The binder covered a surface of autophagy-related protein 8 (Atg8) centred on an exposed β-strand edge, with helices on either side and a mixture of nonpolar and charged side chains.

Target sequence: MSSFKSEYPFEKRKAESERICSQFENRVPVICERAEKSDIPEVDRRKYLVPADLTVGQFVYVIRRRIKLPAEKAIFIFVNDTLPPTAALMFAVYQEHKDKDGFLYVKYSGENTFGSEENQ

Starting binder, a 77-residue minibinder: EEEEEEEEEEEGGPLFVITFKDKDGDEIDVIGPKEPKDPKEARKELKEEARKTAKEFLKFFAENGKEVEPRKIILLR

Folding the sequences together gives this model.
């Protein structure tokens, strides 16, 4: 599933997220990876420590800059196969969707229809 | 030490990104929010906050046995 999950055992991932959250209560640990079927650029940066009051839209802006996506290209982020609202706080998304290991897993794609086979 | 470039105003205010790189080559981006208290001083306040945040996370990583180096601080607008 997630490359990060396949590279690190659960206990190590959970210990890391717990250390982050215990020391930085206003931060959200995020793993952001490219969706497998997207053709937009992939970067080797996947771990982000974001402020809890950052909006989803602000996070997308940071991702665009980090992957150097041209301004005319679309990018969408997905959490549990749904598009979170751009005005939502990352803390709210985290509380609703965080993994058992304490990280929030986010995928990015150039397509608005993550996993949509019905649009074929 | 490379500084930002592109400046795009967003209603939420400026952001900074601090990139840490461990000896294995893995990168960790720490994003720092801040609405500046004084818009005239926004970039200066953002730089000061970014440096304070970098020191704080360097200490955190060292305490948790992770050897990292700050590689880059990027100021986004």
């Amino acid at each position: 599933m997630s490359s990060f999950k396949s590279e690190y055992p659960f206990e190590k991932r959970k210990a890391e997220s717990e250390r982050i959250c215990s020391q930085f209560e206003n931060r959200v640990p995020v793993i952001c990876e490219r969706a497998e079927k997207s053709d937009i650029p992939e970067v080797d940066r996947r771990k982000y420590l974001v402020p809890a009051d950052l909006t989803v839209g602000q996070f997308v802006y940071v991702i665009r800059r980090r992957i150097k996506l041209p301004a005319e290209k679309a990018i969408f982020i997905f959490v549990n196969d749904t598009l979170p609202p751009t005005a939502a706080l990352m803390f709210a998304v985290y509380q609703e969707h965080k993994d058992k290991d304490g990280f929030l897993y986010v995928k990015y794609s150039g397509e608005n229809t993550f996993g949509s086979e019905e649009n074929q | 030490e490379e500084e930002e470039e592109e400046e795009e105003e967003e209603e939420g205010g400026p952001l900074f990104v601090i990139t840490f790189k461990d000896k294995d080559g893995d990168e960790i981006d720490v994003i720092g929010p801040k609405e500046p208290k004084d818009p005239k001083e926004a970039r200066k306040e953002l730089k000061e906050e970014a440096r304070k945040t970098a020191k704080e996370f360097l200490k955190f990583f060292a305490e948790n046995g992770k050897e990292v180096e700050p590689r880059k601080i990027i100021l986004l607008r």

The binder's second strand paired with the target's strand, through backbone hydrogen bonds from binder Asp29 and Ile31 to target Lys47 and Leu49. Its second helix lay against target Arg19, Ile20, Gln23 and Phe24. All structures and binding effects described here, however plausible, were computed and not measured. Each round was compared with the parent, the best design up to that point, and edits were carried forward only where stated.

Round 1 combined Glu27→Phe and Glu56→Ala. Binder Glu27, on the second strand, had formed a salt bridge with target Arg45 near the like-charged Asp44, while Glu56, on the second helix, had rested on target Phe24. Predicted binding was essentially unchanged. Phe27 lay against target Asp44 and Arg45, Ala56 only grazed target Phe24, and binder Asp29 lost its bridge to Arg45. Relief of repulsion may have offset the lost contacts.

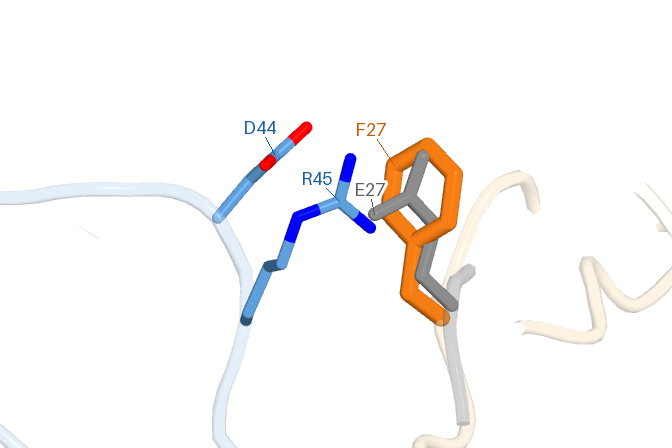
Glu27→Phe beside target Asp44 and Arg45, with the old side chain gray, the new one orange and target residues blue. Dashes in these pictures mark polar contacts in a single prediction; the text counts only contacts that most of the models share.

Round 2 made Glu5→Thr, Thr19→Met and Phe57→Leu. Loop residue Glu5 had no stable contact, first-strand Thr19 had hydrogen-bonded to target Arg66, and second-helix Phe57 had nestled against target Phe24, Arg27 and Leu49. The result was a predicted loss. The variant could not be placed reliably, so neither the missing hydroxyl nor the missing ring could be singled out.

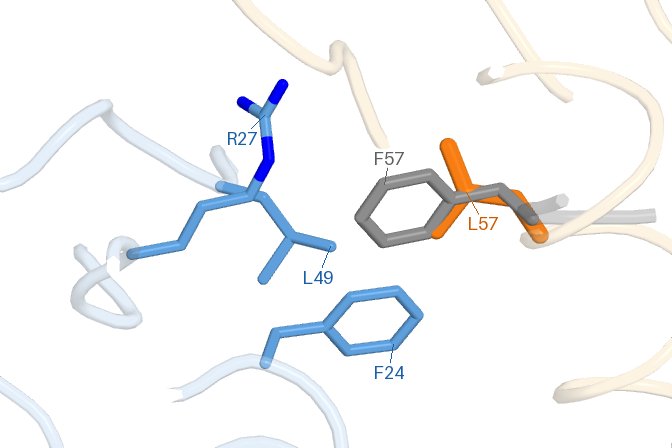
Phe57→Leu with target Phe24, Arg27 and Leu49.

Round 3 tested Glu56→Leu, at the helix position facing target Phe24. The edit was predicted to boost binding and entered the parent. Leucine kept that contact and probably suited the aromatic ring better than a carboxylate did. Elsewhere, binder Glu27 gained a salt bridge to target Arg66 and binder Lys34 a hydrogen bond to the backbone of target Asp53, although binder Asp29 lost its bridge to target Arg45.

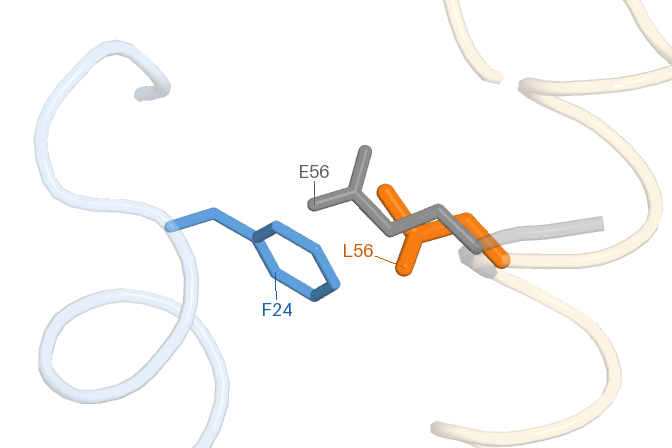
Glu56→Leu with target Phe24.

In round 4, Asp29→Glu lengthened a strand-pairing residue that had touched target Tyr48 and formed a salt bridge with target Arg66. By the model, the variant was less likely to bind. Glu29 added a bridge to target Arg45, but binder Thr19 and Glu27 both lost their bonds to Arg66, suggesting that the longer side chain disturbed this parent's polar network.

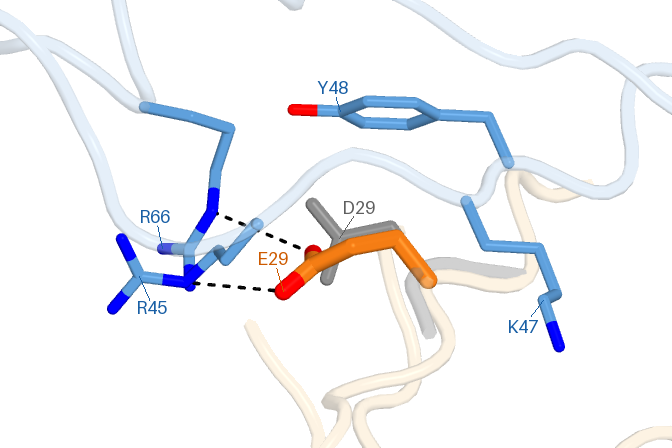
Asp29→Glu with target Arg45, Lys47, Tyr48 and Arg66.

Round 5 brought together Gly12→Leu, Asp24→Lys and Phe57→Met. Gly12, on the first helix, had brushed target Gln58, loop residue Asp24 had hydrogen-bonded to target Tyr8, and Phe57 had contacted target Phe24, Arg27 and Leu49. A large predicted loss followed. Neither Leu12 nor Lys24 held a contact, and Met57 no longer reached Arg27. Losing the hydrogen bond and the ring could both have contributed.

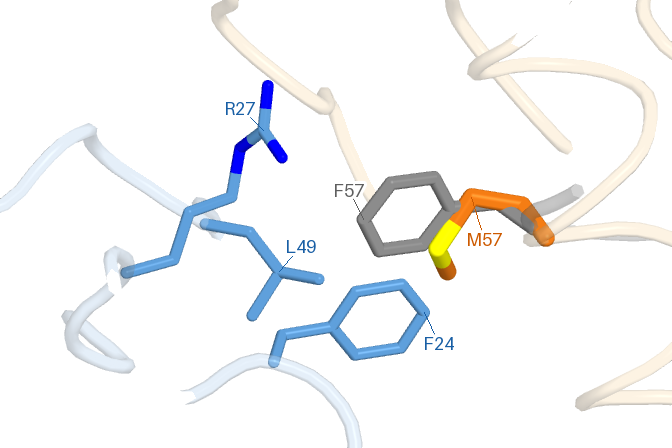
Phe57→Met with target Phe24, Arg27 and Leu49.

Round 6 paired Lys34→Met with Phe57→Leu. Loop residue Lys34 had engaged target Asp53, Leu54 and Gln58, while Phe57 had covered the patch around target Phe24. The pair was predicted to diminish binding sharply. Met34 made no lasting contact and Leu57 retained only Phe24, so the loss probably reflected missing hydrogen bonds at one site, poorer packing at the other, or both.

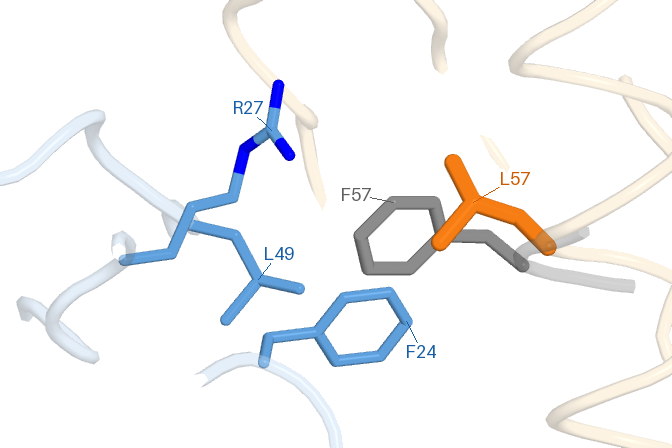
Phe57→Leu beside target Phe24, Arg27 and Leu49.

Round 7 introduced Pro33→Lys on the second strand, where proline had only skimmed target Arg27 and Pro51. This gave a predicted gain and a new parent. Lys33 formed a salt bridge with target Asp53 and took over the hydrogen bond to its backbone from binder Lys34. A long, positive side chain apparently made use of an acidic partner that proline could not engage.

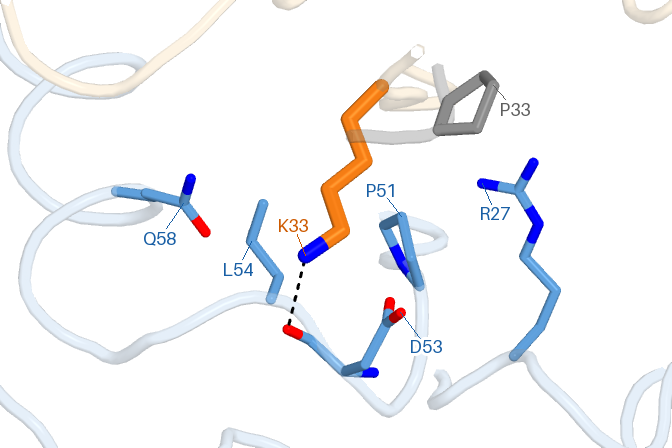
Pro33→Lys with target Arg27, Pro51, Asp53, Leu54 and Gln58.

Round 8 applied Asp29→Glu to this parent, in which the aspartate still met target Tyr48 and Arg66. The variant was about as likely to bind, by the model. Glu29 again reached target Arg45, and binder Thr19 again lost its bond to Arg66. This parent already lacked the bridge from binder Glu27 to Arg66, which may explain why the edit cost less than in round 4.

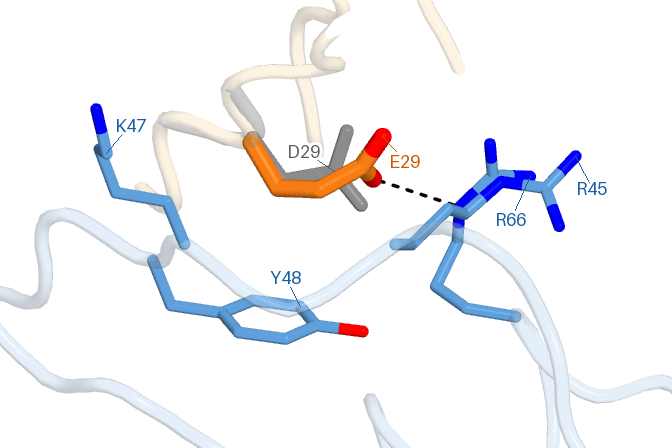
Asp29→Glu beside target Arg45, Lys47, Tyr48 and Arg66.

In round 9, Glu27→Gln neutralized the side chain that had paired with target Arg45 close to target Asp44. No appreciable change in binding was predicted. Gln27 hydrogen-bonded to Arg45 and still lay against it, so the removal of an attraction and a repulsion plausibly cancelled out.

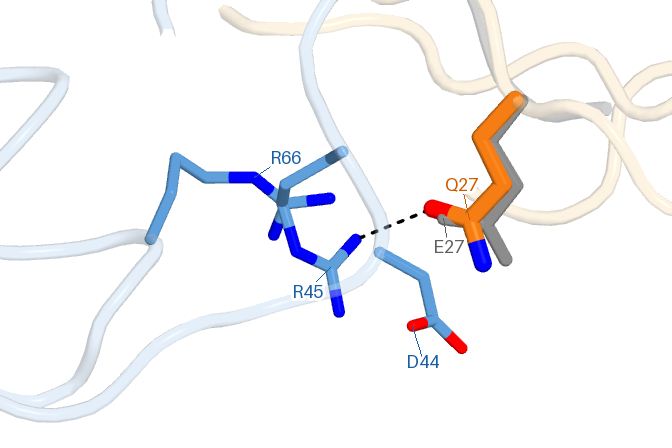
Glu27→Gln with target Asp44, Arg45 and Arg66.

Round 10 combined Asp29→Glu, beside target Tyr48 and Arg66, with Leu56→Glu, a reversion at the contact with target Phe24. Predicted binding stayed about level. Glu29 bridged target Arg45 and Arg66, while Glu56 scarcely reached Phe24. Binder Thr19 kept its hydrogen bond this time, so the added bridge may have compensated for the lost leucine.

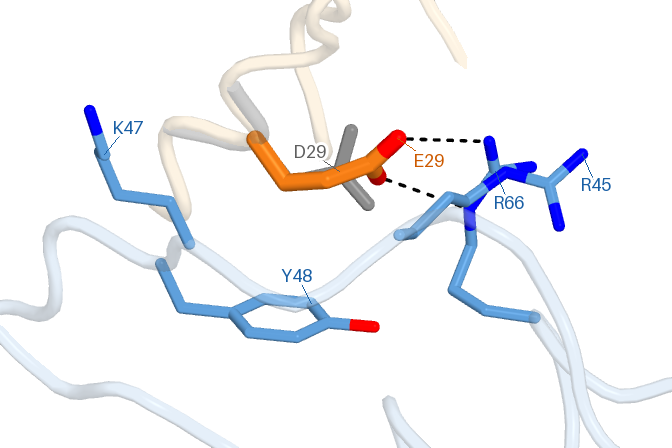
Asp29→Glu among target Arg45, Lys47, Tyr48 and Arg66.

Round 11 altered the second strand with Glu27→Trp, Asp29→Glu and Ile31→Leu. The two acids had paired with target Arg45 and Arg66, respectively, and Ile31 had sat among target Val50, Pro51, Leu54, Phe59 and Val62. The set was predicted to boost binding, and all three edits were kept. Trp27 lay against target Asp44 and Arg45 and hydrogen-bonded to Asp44, while Glu29 bridged both arginines. Leu31 preserved the backbone bonds and the contacts with target Val50, Phe59 and Val62. Position 29 may have taken over the pairing with Arg45 while position 27 exchanged repulsion for a hydrogen bond, but no single edit could be credited.

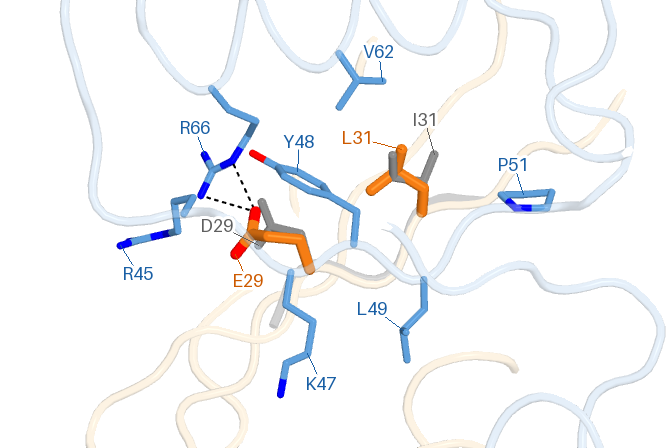
Ile31→Leu and Asp29→Glu with target Arg45, Tyr48, Leu49, Pro51, Val62 and Arg66.

Round 12 tested Phe57→Lys, replacing the ring that lay on target Phe24, Arg27 and Leu49. The variant was far less likely to bind, by the model, and had no dependable bound structure. Lysine presumably both removed aromatic packing and brought a positive charge close to Arg27.

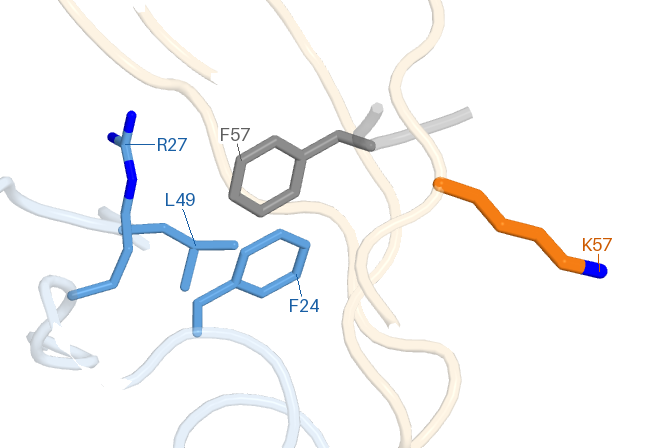
Phe57→Lys, overlaid on the parent's pose, with target Phe24, Arg27 and Leu49.

Round 13 made Val30→Ala, Asn64→Asp and Leu76→Met. Val30, on the second strand, had touched target Leu49; Asn64, on the second helix, target Arg19; and Leu76, on the third strand, target Tyr61, Val62 and Arg65. The predicted loss was large. With no reliable complex to inspect, the cause could not be traced among the three sites.

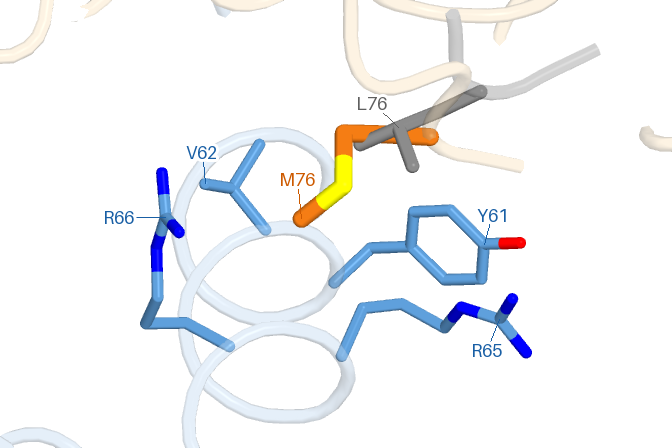
Leu76→Met with target Tyr61, Val62, Arg65 and Arg66.

Round 14 joined Glu9→Ser to Phe57→Lys. Glu9, on the first helix, had formed a salt bridge with target Arg65, and Phe57 had occupied its patch at target Phe24. Binding was predicted to diminish greatly, and the binder's placement was again uncertain. Because Lys57 alone had sufficed for such a loss, little could be learned about Ser9.

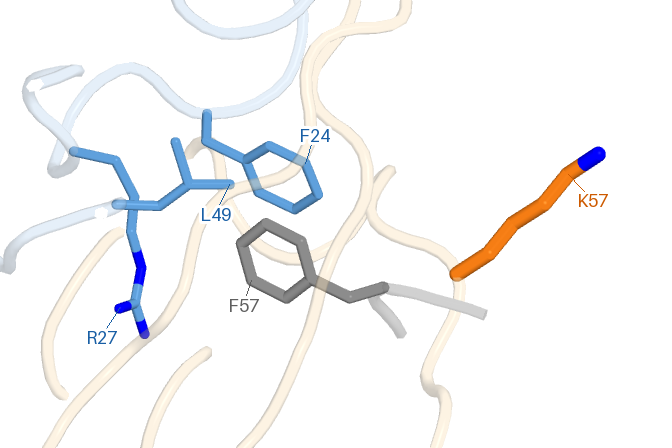
Phe57→Lys, superimposed on the parent's pose, beside target Phe24, Arg27 and Leu49.

Round 15 combined Val30→Leu and Phe57→Met, at two binder positions that both touched target Leu49. The outcome was a predicted loss. Leu30 extended to target Phe24 and Arg27, while Met57 kept Phe24 and Leu49 but gave up Arg27. Extra bulk on the strand apparently did not substitute for the flat ring on the helix.

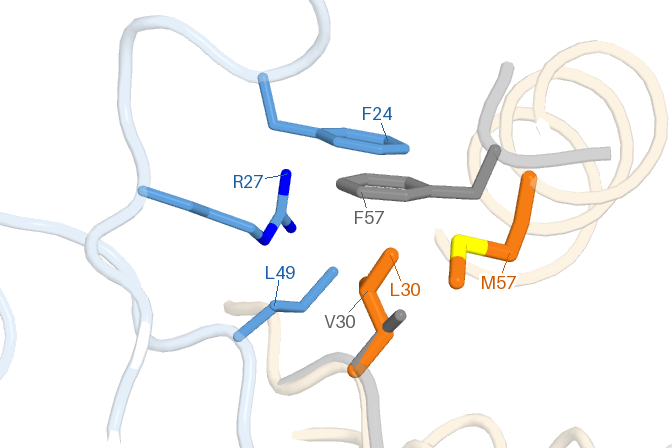
Phe57→Met and Val30→Leu with target Phe24, Arg27 and Leu49.

Round 16 introduced Gly12→Leu in the first helix and Arg77→Leu at the C-terminus, where neither old residue had a persistent target contact. By the model, the variant was more likely to bind, and it became the parent. Leu12 rested on target Tyr61 and made a backbone hydrogen bond to target Gln58, whereas Leu77 remained unengaged. Binder Ile74 gained contact with target Arg66, and binder Leu76 lost target Val62. The new helix contact was a plausible cause, though it was not isolated and had not formed in round 5.

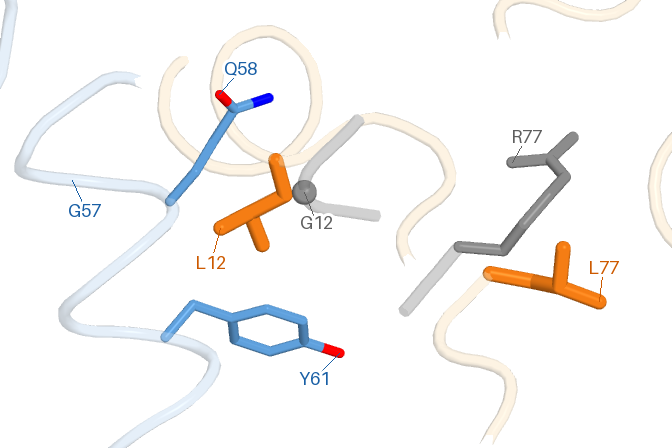
Gly12→Leu and Arg77→Leu, with the old binder overlaid on the new pose, near target Gly57, Gln58 and Tyr61.

In round 17, Glu29→Tyr replaced the acid that lay on target Tyr48 and bridged target Arg45 and Arg66. A large loss was predicted, and no trustworthy complex emerged. A bulky, neutral ring could not form either salt bridge and may also have crowded the paired strands.

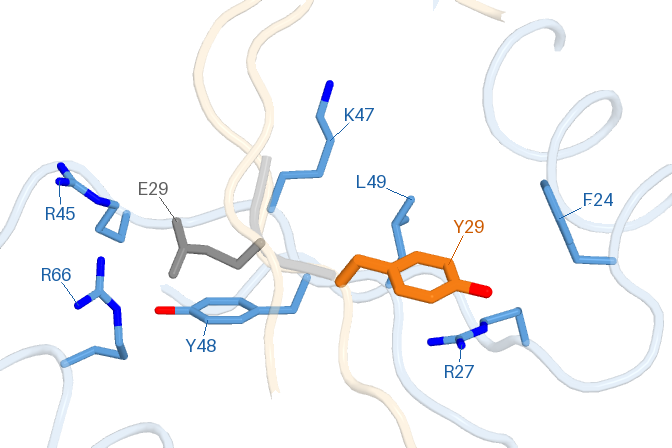
Glu29→Tyr, overlaid on the parent's pose, with target Arg45, Lys47, Tyr48, Leu49 and Arg66.

Round 18 made Leu15→Tyr, Ile28→Trp and Glu29→Ser. First-strand Leu15 had touched target Gln58 and Tyr61, second-strand Ile28 had touched target Lys47 and Leu49, and Glu29 had bridged target Arg45 and Arg66. The set was predicted to diminish binding severely. Yet Tyr15 hydrogen-bonded to Gln58, and Trp28 spread to target Glu16, Ile20, Tyr48 and Phe103. Ser29 kept the backbone pairing but lost both salt bridges, which may have outweighed the added contacts, although strain from the larger rings was also possible.

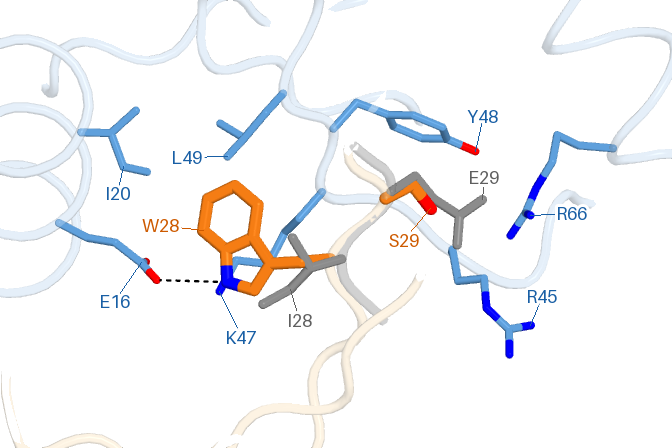
Glu29→Ser and Ile28→Trp with target Glu16, Ile20, Arg45, Lys47, Tyr48, Leu49 and Arg66.

Round 19 tested Trp27→Phe, where the indole had lain against target Asp44 and Arg45 and hydrogen-bonded to Asp44. Predicted binding hardly moved, and the parent was retained. Phe27 touched both residues without the hydrogen bond, suggesting that this bond contributed little.

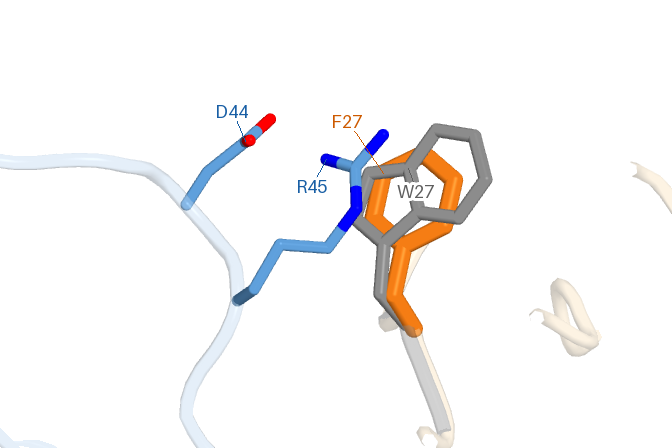
Trp27→Phe with target Asp44 and Arg45.

The best design overall came from round 16: EEEEEEEEEEELGPLFVITFKDKDGDWIEVLGKKEPKDPKEARKELKEEARKTAKLFLKFFAENGKEVEPRKIILLL

It carried Gly12→Leu, Glu27→Trp, Asp29→Glu, Ile31→Leu, Pro33→Lys, Glu56→Leu and Arg77→Leu. By the model, it was far more likely to bind than the starting design, and its interface was predicted with confidence.

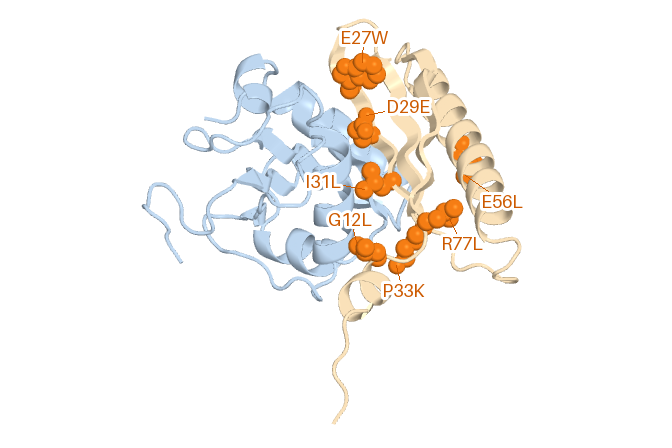
The final complex, with the target pale blue, the binder pale orange and side chains that differ from the start as orange spheres.

The predictions favored a binder whose strand paired with target Lys47 and Leu49, with aliphatic side chains at binder positions 28, 30 and 31. They favored an acid at position 29, facing target Arg45 and Arg66, with the choice of aspartate or glutamate depending on its neighbors, and a lysine at 33 for target Asp53. Position 27 accepted acidic, amide and aromatic side chains. On the second helix, phenylalanine was preferred at 57, against target Phe24, Arg27 and Leu49, flanked by the unedited Phe60 and, less decisively, leucine at 56. Binder leucines at 12, 15 and 76 covered the surface around target Tyr61, though their separate contributions were not established. The predictions argued most clearly against lysine at 57 and tyrosine at 29, and every variant that gave up the ring at 57 or the negative charge at 29 showed a predicted loss.